Side-chain choices for a minibinder against a DUF3140 protein

The target is a DUF3140 domain-containing protein from Streptomycetaceae: MTDTPDGISVLELDALWEEFHQVVNMTSMELGAWLGALPDGTDTGEGERVLAILHKRRADLTGEDISTMYAVVDQVEADPDGTDPDIRRGELMALGHDPTKTA

The starting design is a 93-residue minibinder: SKLLKDMTKKEQQEMIDKLIEAWMEFLYFHIKGEKMAANGEGTKSDIEKVFRRGARAKKFFNKLARQAAVPPKLLEAIIKTANERFAAKEAAQ

The predicted pose of the binder on its target:
């Protein structure tokens, strides 16, 4: 099928979009509140980019949005050794993913 | 999510086509990752990203099939068709 402007197929973009919304299981309000409650100086840039994507239609995604979605999905799927589960949860919530929410 | 049995003929064909394409995308990236690893091409990160693209397509395939309740015999036929089409596309290069 026709590729997107960034060289990703329509099917791959559909799959990424679906996975992104599965992974980002916090609402915009929940994510916004979490980011606002983080200590001063915390880098919230990626979470703010996630918030922006949540307000877009798939047709309006930019190449930078697509890169953000890949990065978020990949970071959530990563299994870093030795990370304290509570610290890991906080890091994931800053991306819009709360691992304690049931599927 | 609509069950396959409740879809129109057109919707069923679109779902089957999407499943075939998803499996073909999985094959493309999985084989590409294997070739890169075997040939020492790219960084470890580059290869992992390629495998993740394949894994994503496979997850999407499994989710669509599960949500539509695609019968196992049909799913086997879909995978067989995807394998055959993938092989045909590689031969035509």
């Amino acid at each position: 099928m026709t590729d997107t402007p960034d060289g990703i197929s329509v099917l791959e973009l559909d799959a990424l979009w679906e996975e992104f919304h599965q992974v980002v299981n916090m609402t915009s309000m929940e994510l916004g509140a979490w980011l606002g409650a983080l200590p001063d100086g915390t880098d919230t840039g990626e979470g703010e980019r996630v918030l922006a994507i949540l307000h877009k239609r798939r047709a309006d995604l930019t190449g930078e949005d697509i890169s953000t979605m890949y990065a978020v999905v990949d970071q959530v799927e990563a299994d870093p050794d030795g990370t304290d589960p509570d610290i890991r949860r906080g890091e994931l919530m800053a991306l819009g993913h709360d691992p304690t929410k049931t599927a | 999510s609509k069950l396959l049995k409740d879809m129109t003929k057109k919707e069923q064909q679109e779902m089957i086509d999407k499943l075939i394409e998803a499996w073909m995308e999985f094959l493309y990236f999985h084989i590409k990752g294997e070739k890169m690893a075997a040939n020492g091409e790219g960084t470890k990160s580059d290869i992992e990203k390629v495998f993740r693209r394949g894994a994503r397509a496979k997850k999407f395939f499994n989710k669509l099939a599960r949500q539509a309740a695609v019968p196992p015999k049909l799913l086997e036929a879909i995978i067989k068709t995807a394998n055959e089409r993938f092989a045909a596309k590689e031969a035509a290069q």

The site is mostly helical and strongly acidic. Target residues E12, D14, E18, E19, D74 and E77 lie among the less polar L11, A15, L16 and Y70. The binder's first helix meets target S9, L11 and E12, while its second helix covers most of the rest.

All structures and outcomes here are computer predictions, and none has been measured. Each trial mutates the best design so far, the incumbent, and is compared with it.

Trial 1. What happens with E25L+K63L, which replaces a charged residue with leucine on each of the binder's first two helices?

Prediction: The pair ranks far higher and becomes the incumbent. Binder E25 hydrogen-bonds to target S9 and touches target L11, but sits near the like charge of target E12. L25 gives up those contacts and rests against that glutamate. L63 loses the lysine's salt bridge to target E18 while staying in contact with it. Relief of repulsion at position 25 is a plausible cause, though neither mutation is tested alone.

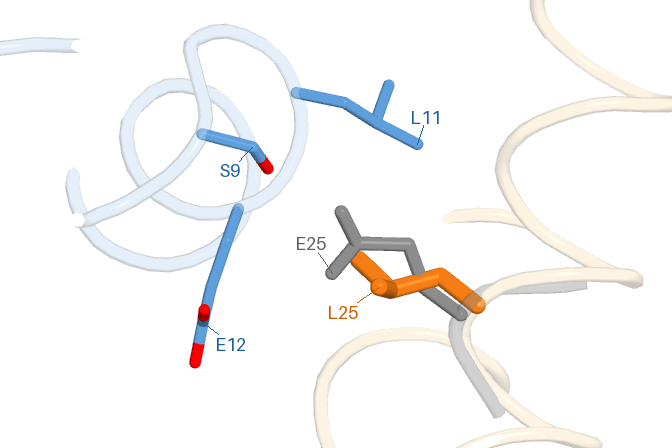
E25L beside target S9, L11 and E12, with the old side chain in gray, the new one in orange and target residues in blue. In every panel, a dashed line is a polar contact in that particular model; the text goes by what most predictions agree on, which may be fewer bonds.

Trial 2. How does E21Y+R52E fare, with a ring added to the first helix and a charge reversed on the second?

Prediction: It is predicted to be strongly deleterious. In the incumbent, E21 touches target M1 and L11, and R52 forms a salt bridge with target D74. The variant cannot be placed reliably on the target. Tyrosine may be too bulky, and glutamate may repel the aspartate, but this trial cannot separate the two.

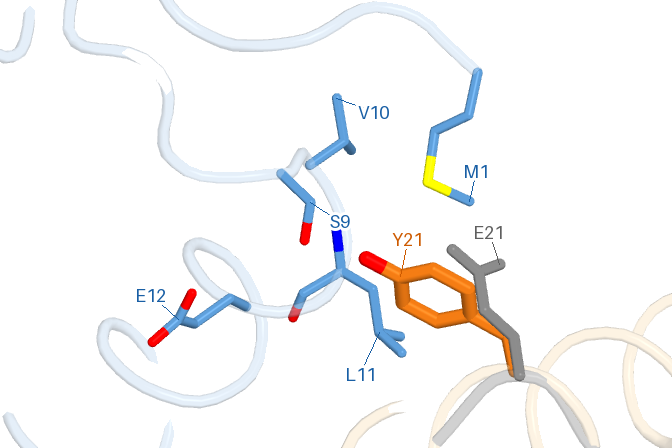
E21Y, with the variant laid onto the earlier design's pose, near target M1, S9, V10, L11 and E12.

Trial 3. What about an aromatic ring at that position on its own, E21F?

Prediction: This also ranks far lower. The glutamate's contacts with target M1 and L11 give way to an uncertain binding arrangement. Since binder R52 is intact, a ring at 21 is enough to cause the drop, perhaps because it lacks room.

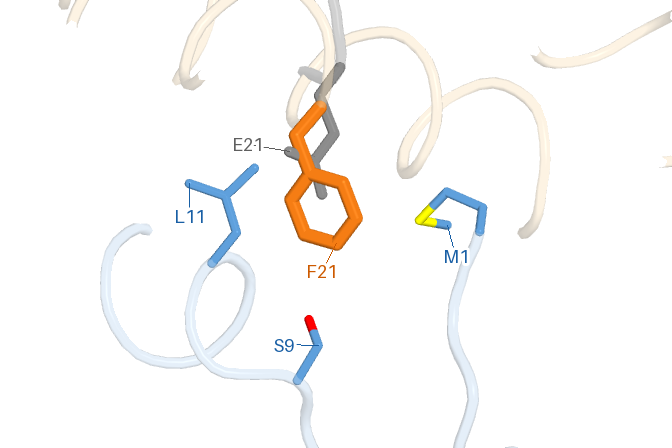
E21F with target M1, S9 and L11.

Trial 4. What does R56Y do, in the middle of the second helix's contact face?

Prediction: It is predicted to weaken binding greatly. Binder R56 lies against target A15, L16 and Y70 and forms salt bridges with target E19 and D74. Tyrosine cannot make those bridges, and its rigid ring may fit poorly, although there is no dependable model of the complex to show this.

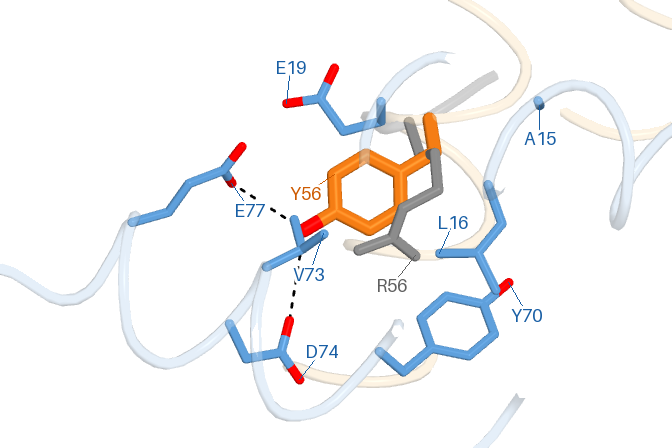
R56Y among target A15, L16, E19, Y70 and D74.

Trial 5. And if the same arginine becomes isoleucine, R56I?

Prediction: The design ranks far higher and takes over as incumbent. I56 keeps the contacts with target A15, L16 and Y70, and touches target E19 without a salt bridge. Elsewhere, binder R53 gains contact with target Y70, while binder K18 loses its bridge to target D14. Tyrosine and isoleucine both remove the charge, with opposite results, so the likely lesson is that this patch suits a compact, nonpolar side chain.

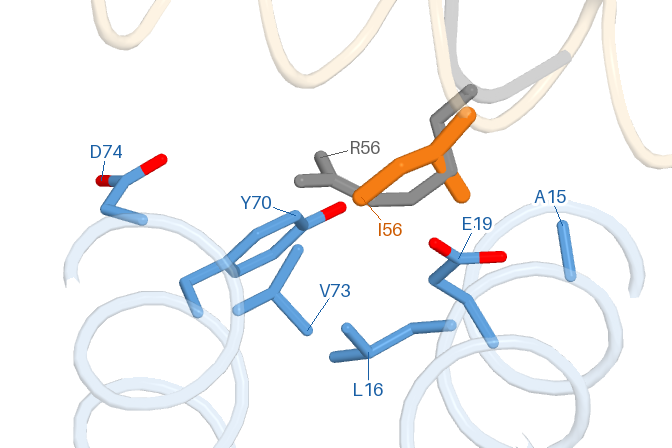
R56I among target A15, L16, E19, Y70 and D74.

Trial 6. Does shrinking a first-helix glutamate to serine, E21S, make a difference?

Prediction: The mutation is predicted to be neutral, and E21 stays. Where glutamate meets target M1 and L11, serine only grazes the leucine. Those contacts seem to contribute little, which suggests that the trouble with phenylalanine comes from adding the ring rather than losing the acid.

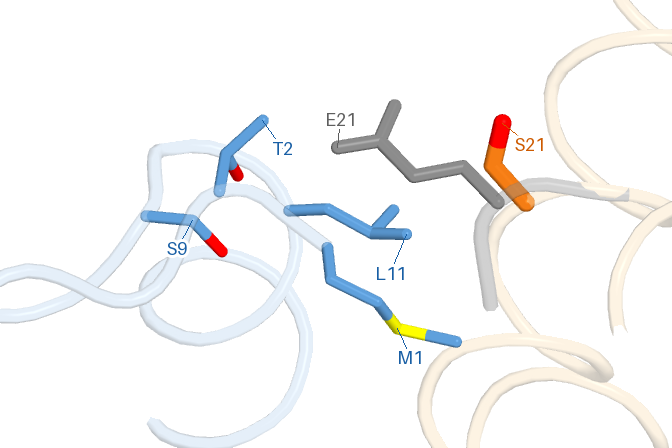
E21S with target M1, T2, S9 and L11.

Trial 7. What follows from F29Y, which adds a hydroxyl to a ring on the first helix?

Prediction: It is predicted to strengthen binding and is carried forward. Like the phenylalanine, Y29 leans on target E12, and it also hydrogen-bonds to that residue. A hydroxyl is a natural donor for a carboxylate, which may explain the gain. Other contacts shift too: binder K49 reaches target D74, binder R52 reaches target V73, and binder K59 hydrogen-bonds to target Q22. Meanwhile, binder R53 loses its salt bridge to target E12, and binder I56 leaves target L16.

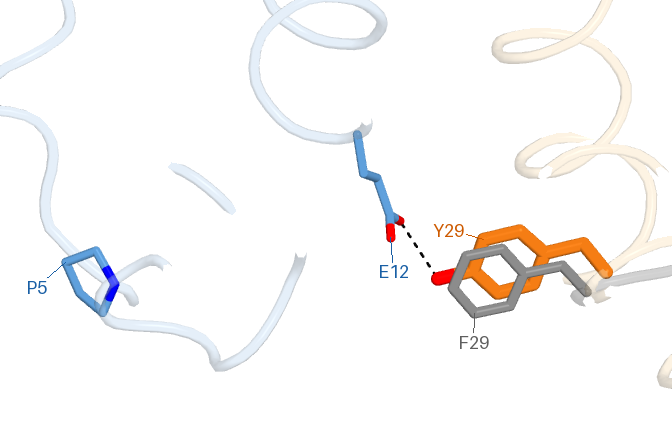
F29Y with target P5 and E12.

Trial 8. Where does N62Y+N83T, on the second and third helices, place the design?

Prediction: It ranks about level with the incumbent, which is retained. Neither position makes lasting contact with the target before or after, so the new side chains appear to have nothing to act on.

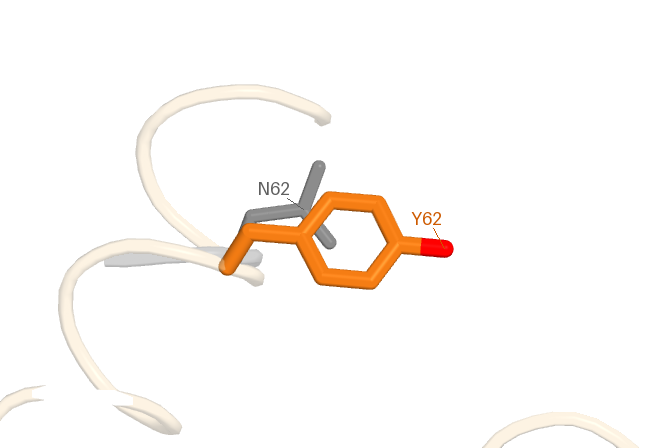
N62Y, with no target residue close enough to be drawn.

Trial 9. Does it matter if a loop leucine near the binder's N-terminus becomes aromatic, L4F?

Prediction: Predicted binding is essentially unchanged, and L4 remains. Neither side chain engages the target steadily, so the added nonpolar surface presumably goes unused.

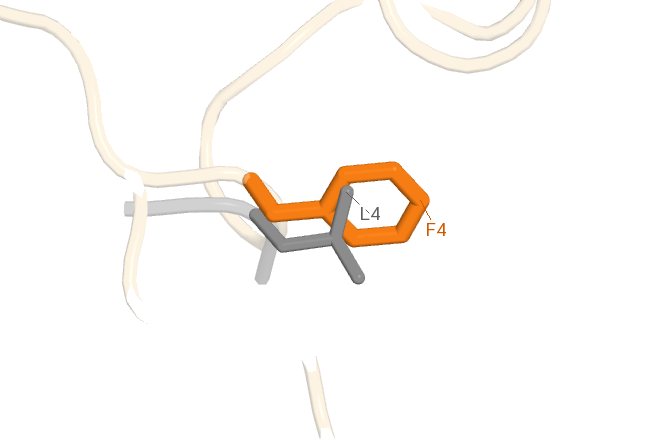
L4F, with no target residue within drawing range.

Trial 10. What comes of K49S+F60D, two short polar side chains on the second helix?

Prediction: Together they rank far lower. Binder F60 spreads across target L11, D14, A15 and E18, whereas D60 reaches only the alanine. S49 replaces the lysine's contact with target D74 by a hydrogen bond, and binder K18 loses touch with target L11. Trading a broad ring for an acid among acids looks costly, but K49S may share the blame.

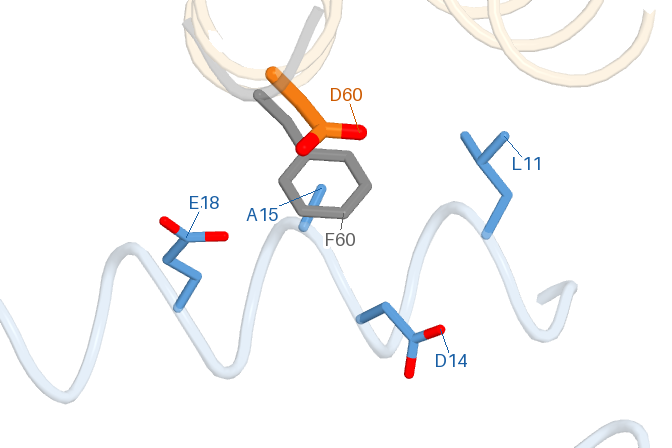
F60D with target L11, D14, A15 and E18.

Trial 11. How does the acidic target respond to Q13E, an extra negative charge on the first helix?

Prediction: The effect is predicted to be neutral, and the incumbent stands. Binder position 13 has no persistent target contact as either amide or acid, so its charge is probably too remote to matter.

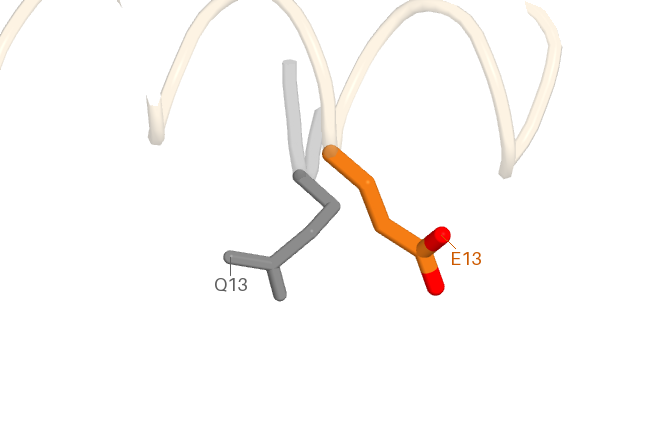
Q13E, with no target residue near enough to appear.

Trial 12. What if an interface alanine on the first helix grows into leucine, A22L?

Prediction: The ranking hardly moves, so alanine is kept. Both side chains touch target L11, but with leucine present, binder E21 and F60 no longer do. The larger residue may simply redistribute contact around the same target side chain.

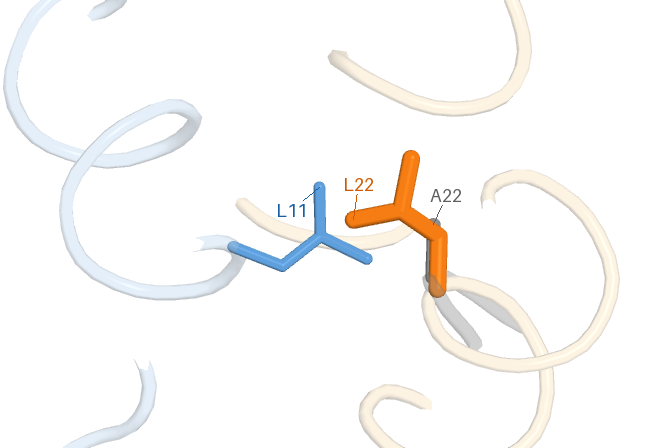
A22L beside target L11.

Trial 13. Is there any effect from K18R, one positive side chain for another on the first helix?

Prediction: It is predicted to be neutral and is not adopted. Binder K18 touches target L11, while R18 instead forms a salt bridge with target D14. The exchange appears even, perhaps because an exposed ion pair must compete with water.

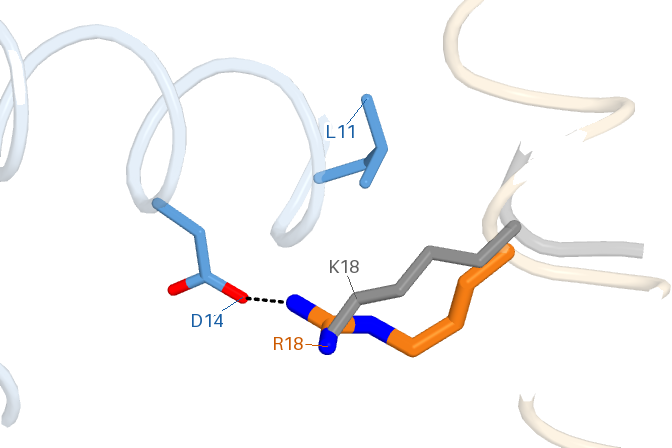
K18R with target L11 and D14.

Trial 14. How does the second helix take K49Y, a ring in place of a lysine?

Prediction: A large loss of binding is predicted. Binder K49 lies against target D74, whereas Y49 turns to target Y70. Binder R52 loses target V73, and binder K59 trades its hydrogen bond to target Q22 for a salt bridge with target E77. Binder R53 regains its bridge to target E12, and binder I56 regains target L16. These mixed changes do not clearly explain the drop, though a flexible positive side chain may be better suited beside target D74.

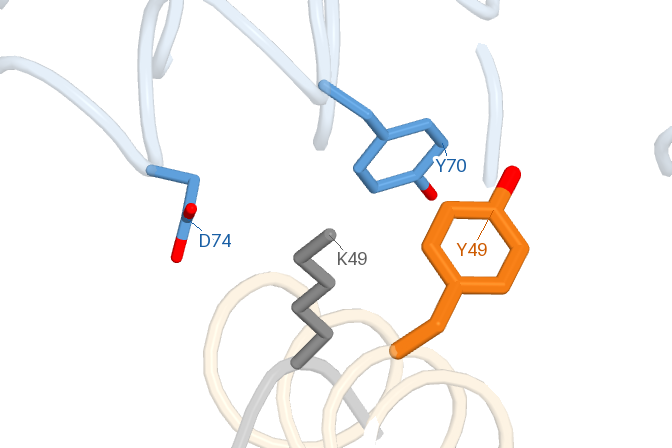
K49Y with target Y70 and D74.

Trial 15. What about E21D, which keeps the charge and shortens the side chain?

Prediction: It ranks about the same, leaving the incumbent in place. Glutamate rests against target L11, and aspartate only brushes it. As with serine, binder position 21 seems to tolerate a smaller polar residue.

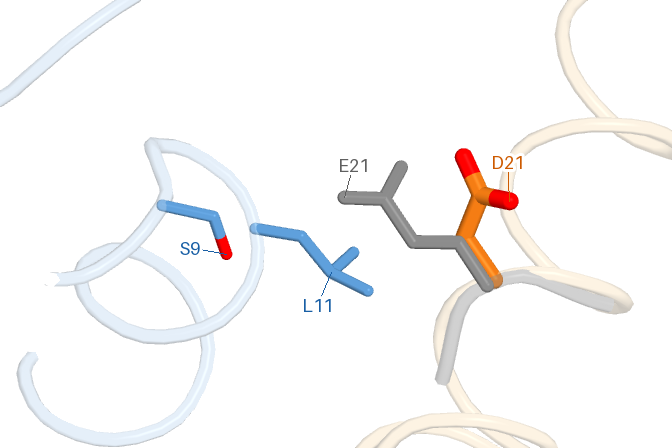
E21D with target S9 and L11.

Trial 16. What is the result of K35R+F60H, with arginine on the first helix and a smaller, polar ring on the second?

Prediction: The pair is predicted to be neutral and is not carried forward. Binder position 35 has no stable target contact either way. H60 preserves the phenylalanine's contacts with target L11, D14 and A15 and hydrogen-bonds to target E18, although binder K18 loses target L11 and binder L63 loses target E18. Histidine's flat ring apparently does much of the same job.

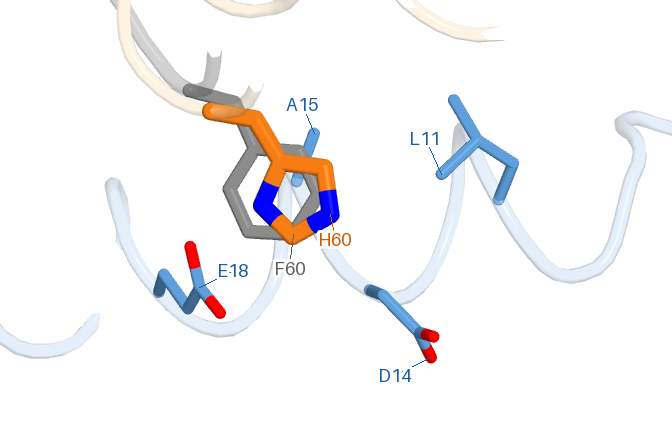
F60H with target L11, D14, A15 and E18.

Trial 17. What happens when L25R puts a positive charge on the first helix, next to target E12?

Prediction: The variant ranks lower, so leucine stays. R25 keeps the leucine's contact with target E12 and adds a salt bridge, while binder I56 regains target L16. The contacts alone do not explain the decline. One possibility is that stripping water from a charged group here costs more than the bridge repays, which also fits the result of replacing the original glutamate.

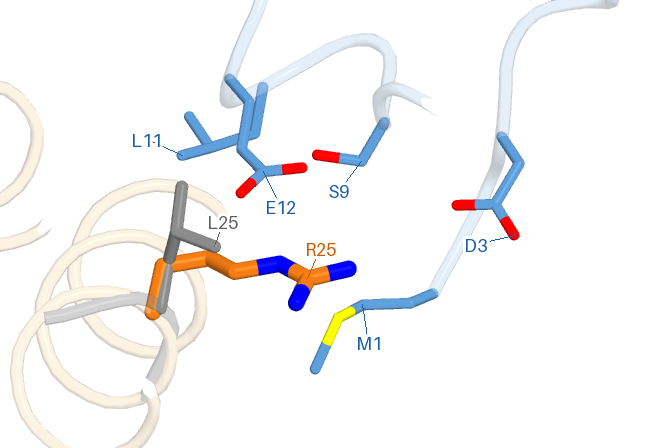
L25R with target M1, D3, S9, L11 and E12.

Trial 18. Does G33A, adding a methyl group within the first helix, change anything?

Prediction: No appreciable change in binding is predicted, and glycine is retained. Alanine generally favors a helix more than glycine does, but neither residue is in regular contact with the target here.

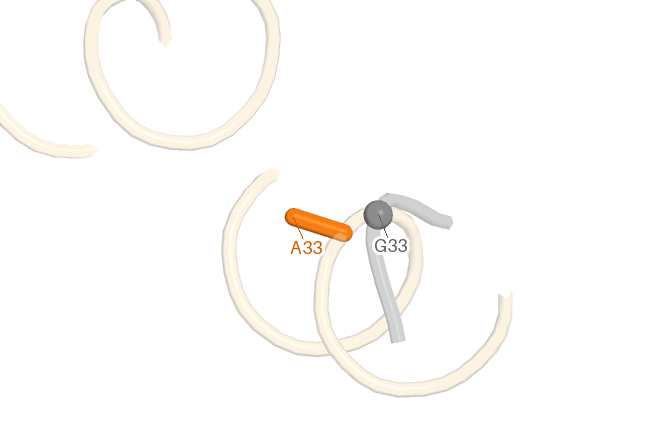
G33A, with no target residue close enough to show.

Trial 19. How does F60V fare, staying nonpolar on the second helix but exchanging a ring for a short branch?

Prediction: It is predicted to be highly deleterious. The incumbent's F60 spans target L11, D14, A15 and E18, while the valine variant finds no trustworthy placement. Taken with the histidine and aspartate variants, this suggests that a ring's reach and shape matter more here than nonpolar character alone.

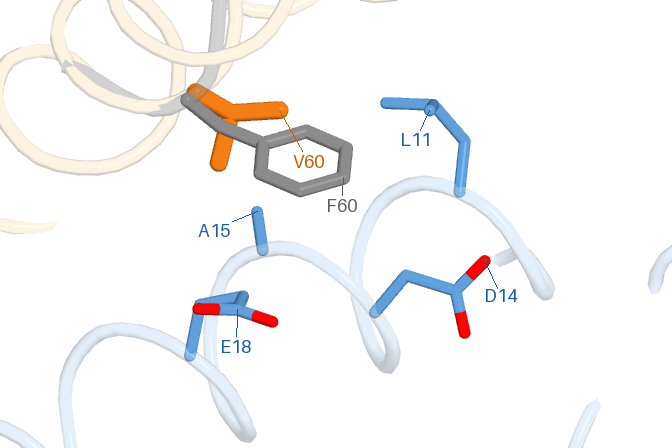
F60V, with the variant laid onto the earlier design's pose, near target L11, D14, A15 and E18.

The best design overall carries E25L+F29Y+R56I+K63L, ranks far higher than the start and has a confidently predicted interface: SKLLKDMTKKEQQEMIDKLIEAWMLFLYYHIKGEKMAANGEGTKSDIEKVFRRGAIAKKFFNLLARQAAVPPKLLEAIIKTANERFAAKEAAQ

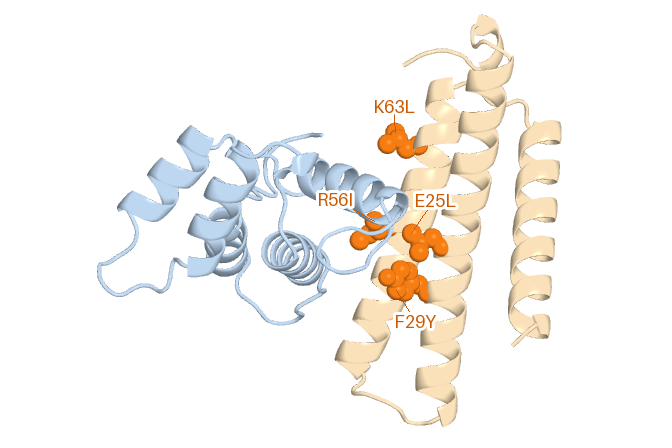
The whole final complex, with the target in pale blue, the binder in pale orange and side chains that differ from the start as orange spheres.

So what does this target want from a binder? On the second helix, the predictions favor compact, nonpolar isoleucine at 56, against target A15, E19 and Y70, and a ring at 60, phenylalanine or apparently histidine, across target L11, D14, A15 and E18. Around these, the best design keeps positive side chains: K49 and R52 by target D74, and K59 by target E19 and Q22. Of those, only position 49 is tested alone. On the first helix, the predictions favor leucine at 25 and a hydrogen-bonding tyrosine at 29, both against target E12. Leucine at 63 belongs to the favored design, though its own contribution is unknown.

The predictions argue against aromatic bulk at binder position 21, tyrosine at 49 or 56, arginine at 25 and valine at 60. Acids at 52 and 60 are suspect too, though each appears only in a pair of mutations. Changes away from the interface make little difference, and even on this acidic surface, the predictions favor a side chain that fits over one that merely adds a salt bridge.